The target was a bacterial PIN domain nuclease.

Target sequence: MANADQFYADPSALLKLYLHQPQSRAMATWRARLTGPLAVTPHGRVELINGLALAVHRGWLPEAGYRAALAALDDDFEQGRYAPADLLWRAVLKRAADFSRLHTPGLGTRSLDVLHVASALELGLKRFVTFDDRQGRLAAAAGLKVIVPAA

Starting minibinder sequence: MDEVWDKADKIYDIIKKVKKEGRPITKEEREKLKELFKSLVKDLEKLEKEKKEAKKKSKDGAPYELLDAIRILKSIAIYFLHYLVNQEKEEKKQ

Predicted starting complex, target first:
């Protein structure tokens, strides 16, 4: 069983652990193979909360489900399933700008996709977990090992 | 467990298709969804029992696989109940 401290998981992948989506089984199976906390940055936590709130807005998550998912997310921080990961934001933003300059013309990655890859590098994490093809290509170009969870 | 995930995925696929097509569910879809939902609820009850038993046998608690599965499967079950109630309300108001 591998330690989770080597992985940076894109928040949209983590969201699949709280809200049923087509790849939720794959994500849950992958998570079960790991021990220890996954790093979650402050902006990653914001994206998780916002993703659940957007599911409410879009009609995929009723109020009871939303409250349950938010409680589960808070519990995962309390129980140490996630490790809050602080960043040197000036360094992260500079690296994200450099990656945008260098790679986005060819890859079409959006700013938040780039920001997560930059965050992973600034944390010294070597493995990047995503289901997004464009973000995965950026992560690979940046020297990260891309993990696409499978059941 | 494979069958449990397949049921949840099928519920999701049917509702997503109906929402994409911008129409109410058909009677056939409603009956299929109700049957999948009933079966999924039985599976969830069994998984909750397994979680409680695992917690009794270990101070480390239930395996993450059970924890995640229950959370995810409950989300689609709750969604289906809400979806069905809203569909019935819309039909009666028209």
């Amino acid at each position: 069983m591998a330690n989770a401290d080597q992985f940076y998981a894109d928040p949209s992948a983590l969201l699949k652990l709280y809200l049923h989506q087509p790849q939720s089984r794959a994500m849950a199976t992958w998570r079960a193979r790991l021990t220890g906390p996954l790093a979650v940055t402050p902006h990653g936590r914001v994206e998780l909360i916002n993703g659940l709130a957007l599911a409410v807005h879009r009609g995929w998550l009723p109020e009871a489900g939303y409250r349950a998912a938010l409680a589960a997310l808070d519990d995962d921080f309390e129980q140490g399933r996630y490790a809050p990961a602080d960043l040197l934001w000036r360094a992260v933003l500079k690296r994200a700008a450099d990656f945008s300059r260098l790679h986005t013309p060819g890859l079409g990655t959006r700013s938040l996709d780039v920001l997560h890859v930059a965050s992973a590098l600034e944390l010294g994490l070597k493995r990047f977990v995503t289901f997004d093809d464009r973000q995965g290509r950026l992560a690979a170009a940046a020297g990260l090992k891309v993990i696409v969870p499978a059941a | 467990m494979d069958e449990v995930w397949d049921k949840a995925d099928k519920i999701y696929d049917i509702i997503k298709k109906v929402k994409k097509e911008g129409r109410p569910i058909t009677k056939e879809e409603r009956e299929k969804l109700k049957e999948l939902f009933k079966s999924l609820v039985k599976d969830l009850e069994k998984l909750e029992k397994e979680k409680k038993e695992a917690k009794k046998k270990s101070k480390d608690g239930a395996p993450y696989e059970l924890l995640d599965a229950i959370r995810i499967l409950k989300s689609i079950a709750i969604y289906f109940l809400h979806y069905l109630v809203n569909q019935e309300k819309e039909e009666k108001k028209q």

All structures and effects on binding were computed rather than measured, and may be mistaken.

## Mutant 1: W5F

The W5F swap in helix 1 made the binder far less likely to bind, by the model. Binder W5 had rested against target S24, R25 and A28, whereas the mutant could not be placed reliably on the target. The smaller phenylalanine ring probably covered this patch less well.

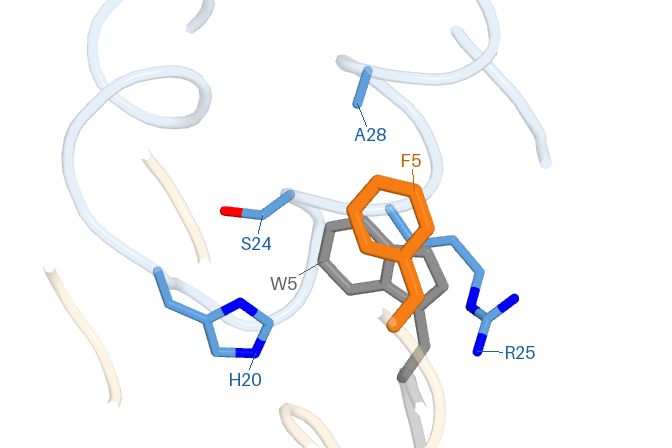
W5F, with the old side chain in gray, the new one in orange, and target H20, S24, R25 and A28 in blue. In every panel, a dashed line is a polar contact in that particular model; the text counts only contacts that most of the models share.

## Mutant 2: A8L

With A8L, also in helix 1, the model judged binding less likely than for the starting design. Alanine had only grazed target H20, while leucine packed against it. Contacts shifted elsewhere, and binder S75 lost its hydrogen bond to the H20 backbone, suggesting that the added bulk disturbed the fit around this target loop.

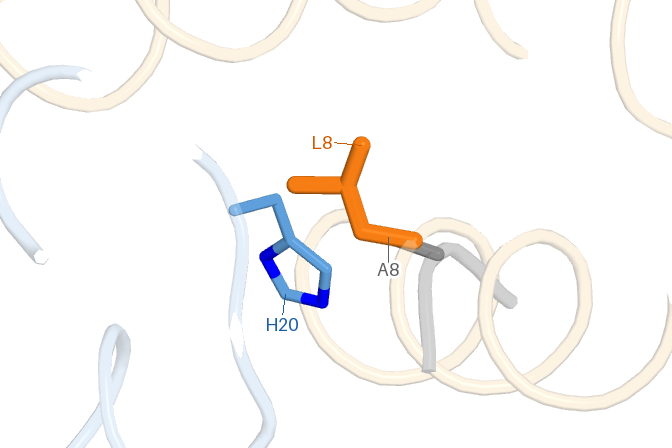
A8L beside target H20.

## Mutant 3: L67F

L67F in helix 3 sharply lowered the modelled likelihood of binding. Leucine had made only marginal contact with target R81, and the mutant had no dependable pose. So slight an original contact did not explain so large a loss.

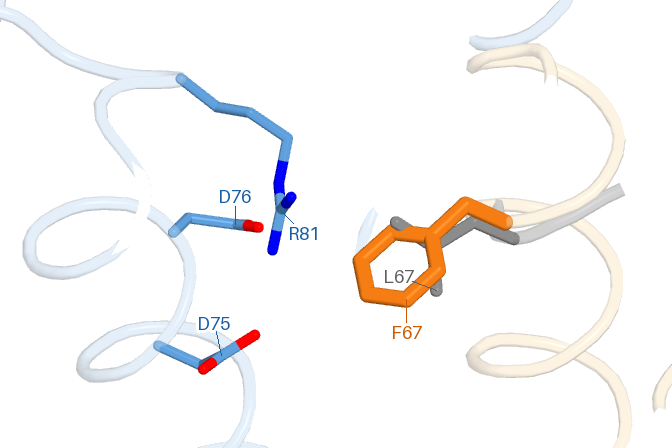
L67F with target D75, D76 and R81.

## Mutant 4: D68R

The helix 3 charge reversal D68R left the design much less likely to bind in the model. Aspartate had touched target L17 and formed a salt bridge with target R81. Arginine instead lay against target A72 and paired with target D76, but brought a positive charge near R81. That repulsion and the lost L17 contact plausibly outweighed the new salt bridge.

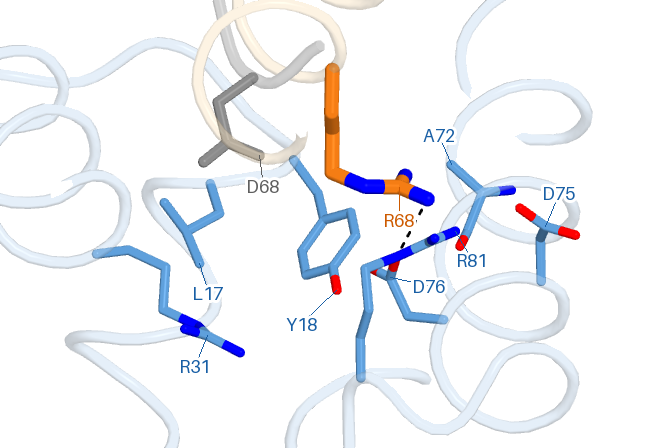
D68R among target residues including L17, A72, D76 and R81.

## Mutant 5: E65Y

E65Y in helix 3 was, by the model, more likely to bind than the starting sequence, and it became the working design. Glutamate had scarcely reached target A32, whereas tyrosine lay across target A28, T29 and A32. The gain probably came from an aromatic ring covering these small side chains on the target helix.

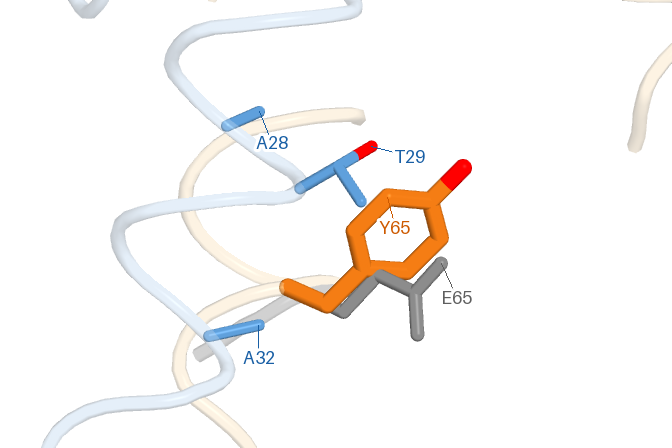
E65Y with target A28, T29 and A32.

## Mutant 6: K19R, R71K, Y79Q

Together, K19R, R71K and Y79Q raised the predicted likelihood of binding, and all three joined E65Y in the working design. In helix 1, R19 kept lysine's contact with target W60 and its hydrogen bond to the target G59 backbone, adding another to the target R58 backbone. In helix 3, K71 retained the salt bridge to target D76, gave up that to target D75, gained contact with target Y18 and no longer put a positive charge near target R81. Binder Q79 kept contact with target W60 but not P62.

Elsewhere, binder D6 paired with target R25 and binder Y64 hydrogen-bonded to target R31, while binder D68 lost its salt bridge to target R81. This mutant alone could not apportion the gain among the swaps.

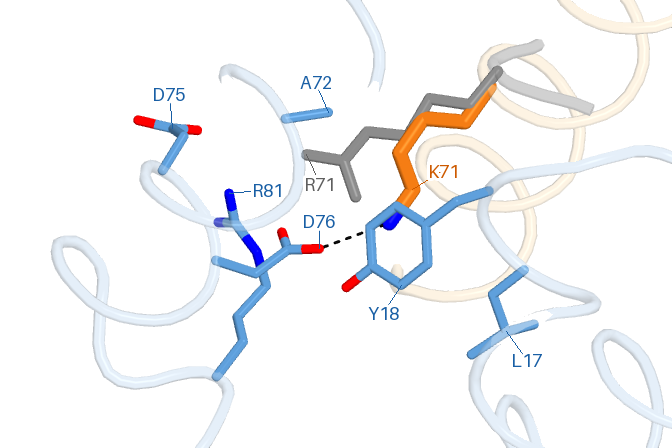
R71K among target residues including Y18, A72, D75, D76 and R81.

## Mutant 7: S75N

After S75N in helix 3, modelled binding was far less likely than for the working design. Serine had nestled against target L19 and hydrogen-bonded to the target H20 backbone. Asparagine did neither, merely brushing target Y18, A68 and A72. Although also polar, its longer side chain apparently did not fit the same space.

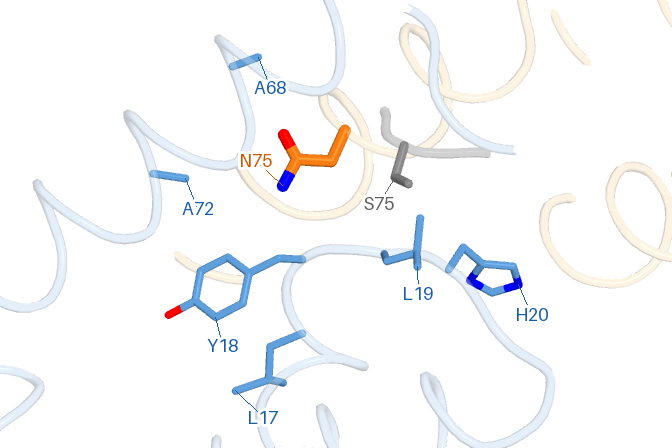
S75N with target residues including Y18, L19, H20, A68 and A72.

## Mutant 8: D2E, W5F, G61K

The combination of D2E, W5F and G61K was less likely to bind, according to the model. In helix 1, E2 lost aspartate's salt bridge to target R25, and F5 touched R25 but no longer target A28. Binder K61, in a loop, only skimmed target Q79. The reduced coverage at position 5 agreed with the earlier W5F result, although the swaps' contributions could not be separated.

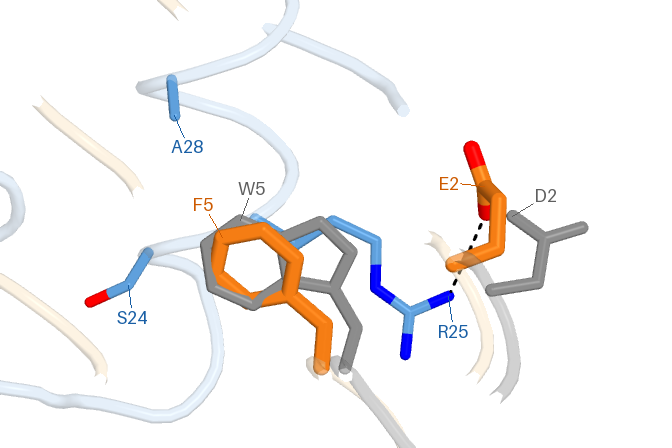
W5F and D2E with target S24, R25 and A28.

## Mutant 9: Y65K

Y65K in helix 3 greatly reduced the predicted chance of binding. Tyrosine had covered target T29 and A32, but lysine hardly reached A32, and binder Q79 also lost contact with target W60. Like the original glutamate, a flexible charged side chain seemed a poor substitute for the ring.

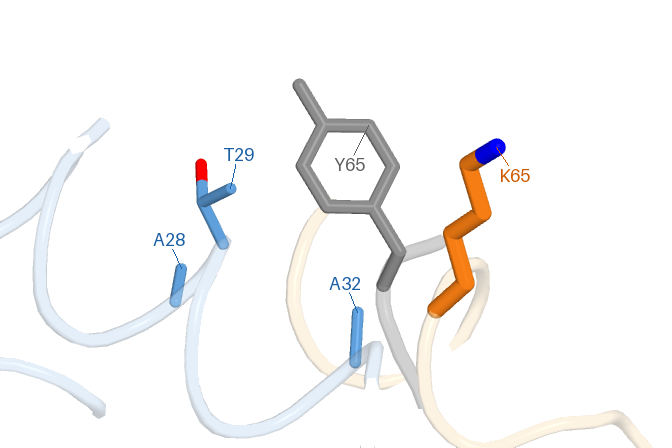
Y65K beside target A28, T29 and A32.

## Mutant 10: G61K, S75N, I76R

A mutant carrying G61K, S75N and I76R was far less likely to bind, by the model. Binder G61 had made no stable contact, while S75 and I76 in helix 3 had both engaged target H20. No reliable complex emerged, so new contacts could not be assessed. S75N had been damaging alone, but the other swaps may have contributed.

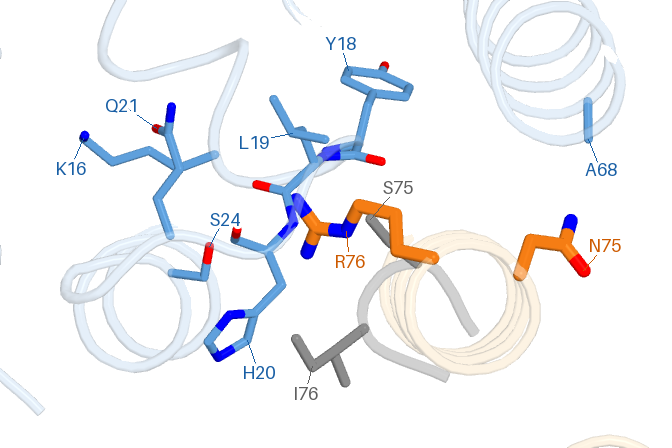
I76R and S75N, overlaid on the earlier design's pose, with target residues including L19 and H20.

## Mutant 11: I78D

I78D in helix 3 left the binder about as likely to bind in the model, and the swap was not carried forward. Aspartate touched target P62 and G65 as isoleucine had, and binder Q79 gained a hydrogen bond to the target H20 backbone. This contact apparently did not require a hydrophobic side chain.

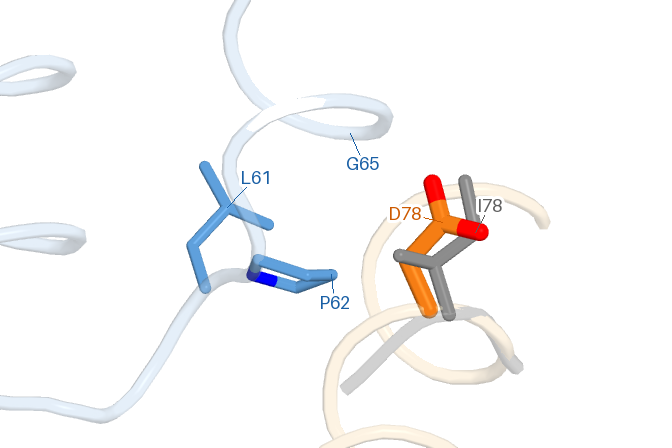
I78D with target L61, P62 and G65.

## Mutant 12: D9H, R19K, L67K

With D9H, R19K and L67K, the model rated binding much less likely. In helix 1, H9 touched target P22 in place of aspartate's hydrogen bond to target H20, and K19 stayed against target W60 without arginine's backbone hydrogen bonds. In helix 3, K67 lost leucine's contact with target R81. Each swap removed an interaction, so none could be singled out.

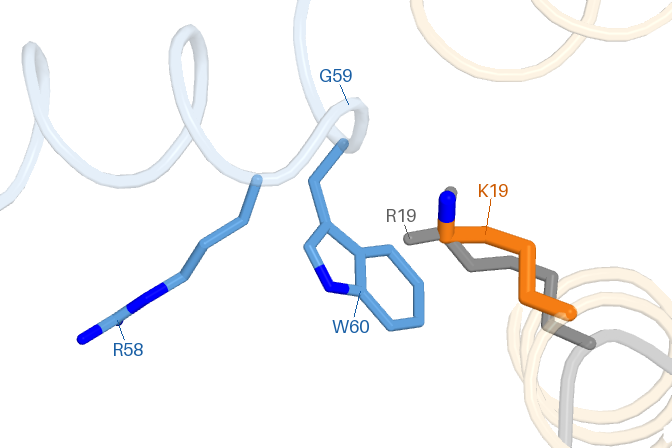
R19K with target R58, G59 and W60.

## Mutant 13: I76R

On its own, I76R in helix 3 caused a steep fall in the predicted likelihood of binding. Isoleucine had sat against target H20, and the mutant again lacked a trustworthy pose. A long, charged side chain was probably hard to accommodate against this loop, even with binder S75 intact.

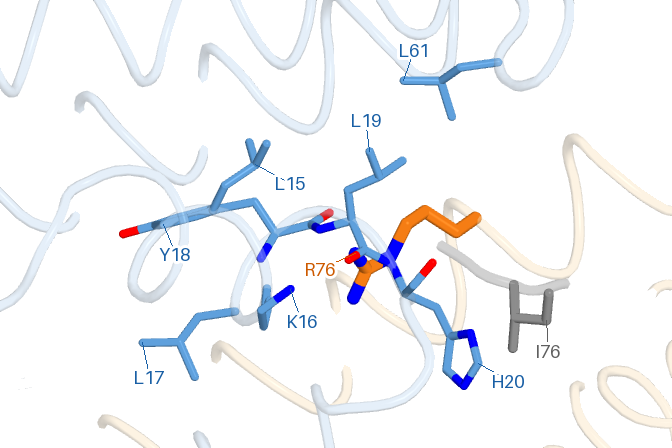
I76R, overlaid on the earlier design's pose, with target residues including K16, L19 and H20.

## Mutant 14: K71R

The helix 3 reversion K71R made binding far less likely, by the model. Arginine formed salt bridges with both target D75 and D76, but lost lysine's packing against target Y18 and A72 and approached the like-charged target R81. Binder Y64 also lost its hydrogen bond to target R31. This single swap showed that lysine mattered in the working design, perhaps because it reached D76 while avoiding R81.

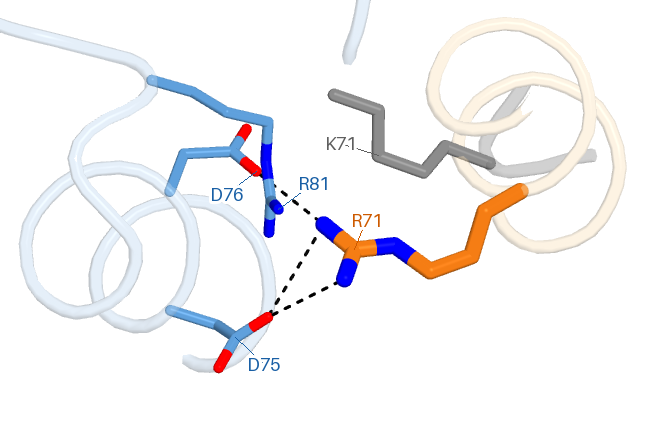
K71R, with the old binder overlaid on the new pose, beside target D75, D76 and R81.

## Mutant 15: W5Q, A8Q, Y64Q

Introducing W5Q and A8Q in helix 1 and Y64Q in helix 3 gave a design predicted to be much less likely to bind. Binder W5 had covered target R25 and A28, binder A8 had grazed target H20, and binder Y64 had engaged target R31 and R81. The mutant could not be positioned with confidence. Removing the aromatic surfaces was a plausible cause, though no swap was isolated.

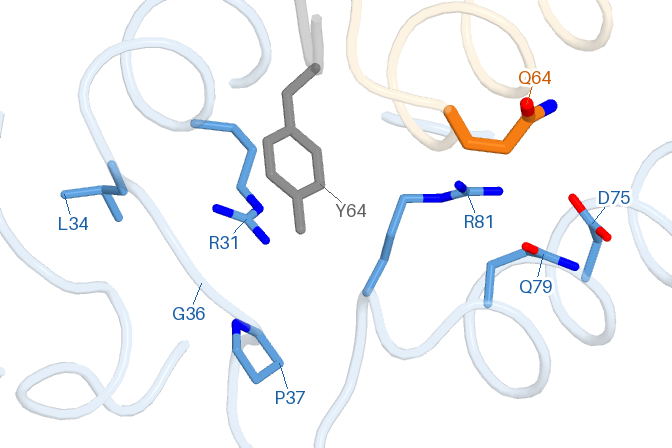
Y64Q, overlaid on the earlier design's pose, with target residues including R31 and R81.

## Mutant 16: K71R, I72A, H82M

For K71R, I72A and H82M, all in helix 3, the modelled chance of binding dropped far below that of the working design. Binder R71 kept the packing against target Y18 and A72 this time, but again lay near target R81. Alanine at binder position 72 barely reached target L17, H20 and S24, which isoleucine had covered. Binder M82 extended histidine's contacts with target L61 and P62 to G59 and W60. Because K71R was harmful alone, the effects of the other swaps remained unresolved.

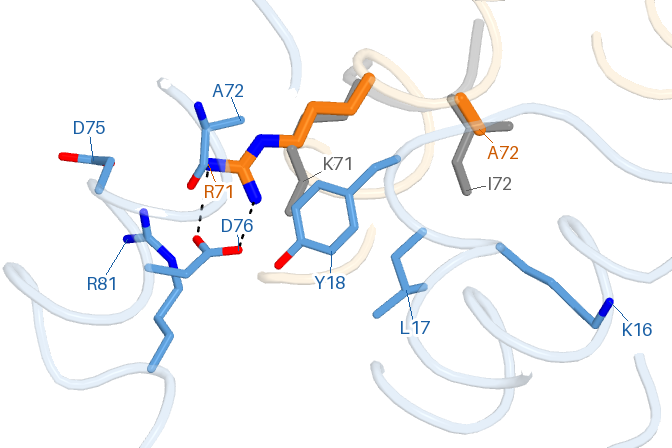
K71R and I72A with target residues including L17, Y18, D75, D76 and R81.

## Final design and target preferences

The best design was mutant 6, carrying K19R, E65Y, R71K and Y79Q. By the model, it was far more likely to bind than the starting design, and its interface was predicted with confidence.

Final sequence: MDEVWDKADKIYDIIKKVRKEGRPITKEEREKLKELFKSLVKDLEKLEKEKKEAKKKSKDGAPYYLLDAIKILKSIAIQFLHYLVNQEKEEKKQ

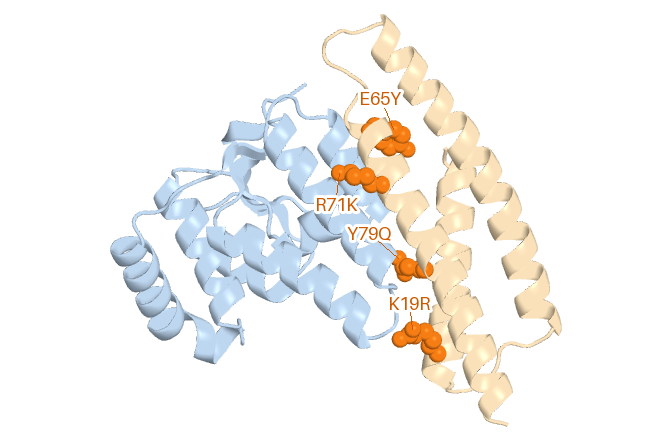
The final complex, with the target in pale blue, the binder in pale orange and side chains that differ from the start as orange spheres.

The predictions favored a close fit around target L19 and H20, with a small hydrogen-bonding serine at binder position 75 and hydrophobic isoleucine at 76. They also favored large aromatics against the target helix spanning R25 to A32, namely tryptophan at binder position 5 and tyrosine at 65. Near target D76 and R81, the preferred binder residues were lysine at 71, aspartate at 68 and leucine at 67. Binder D9, R19, Y64 and I72 supplied further hydrogen bonds or packing, but were varied only alongside other swaps. Position 78 accepted either isoleucine or aspartate.

The changes to avoid, by the model, were added bulk at binder positions 8, 67 and 75, a smaller ring at 5, a charged residue at 65, and arginine at 68, 71 or 76. New salt bridges to the target's acidic patch did not help when they also brought a positive charge close to target R81.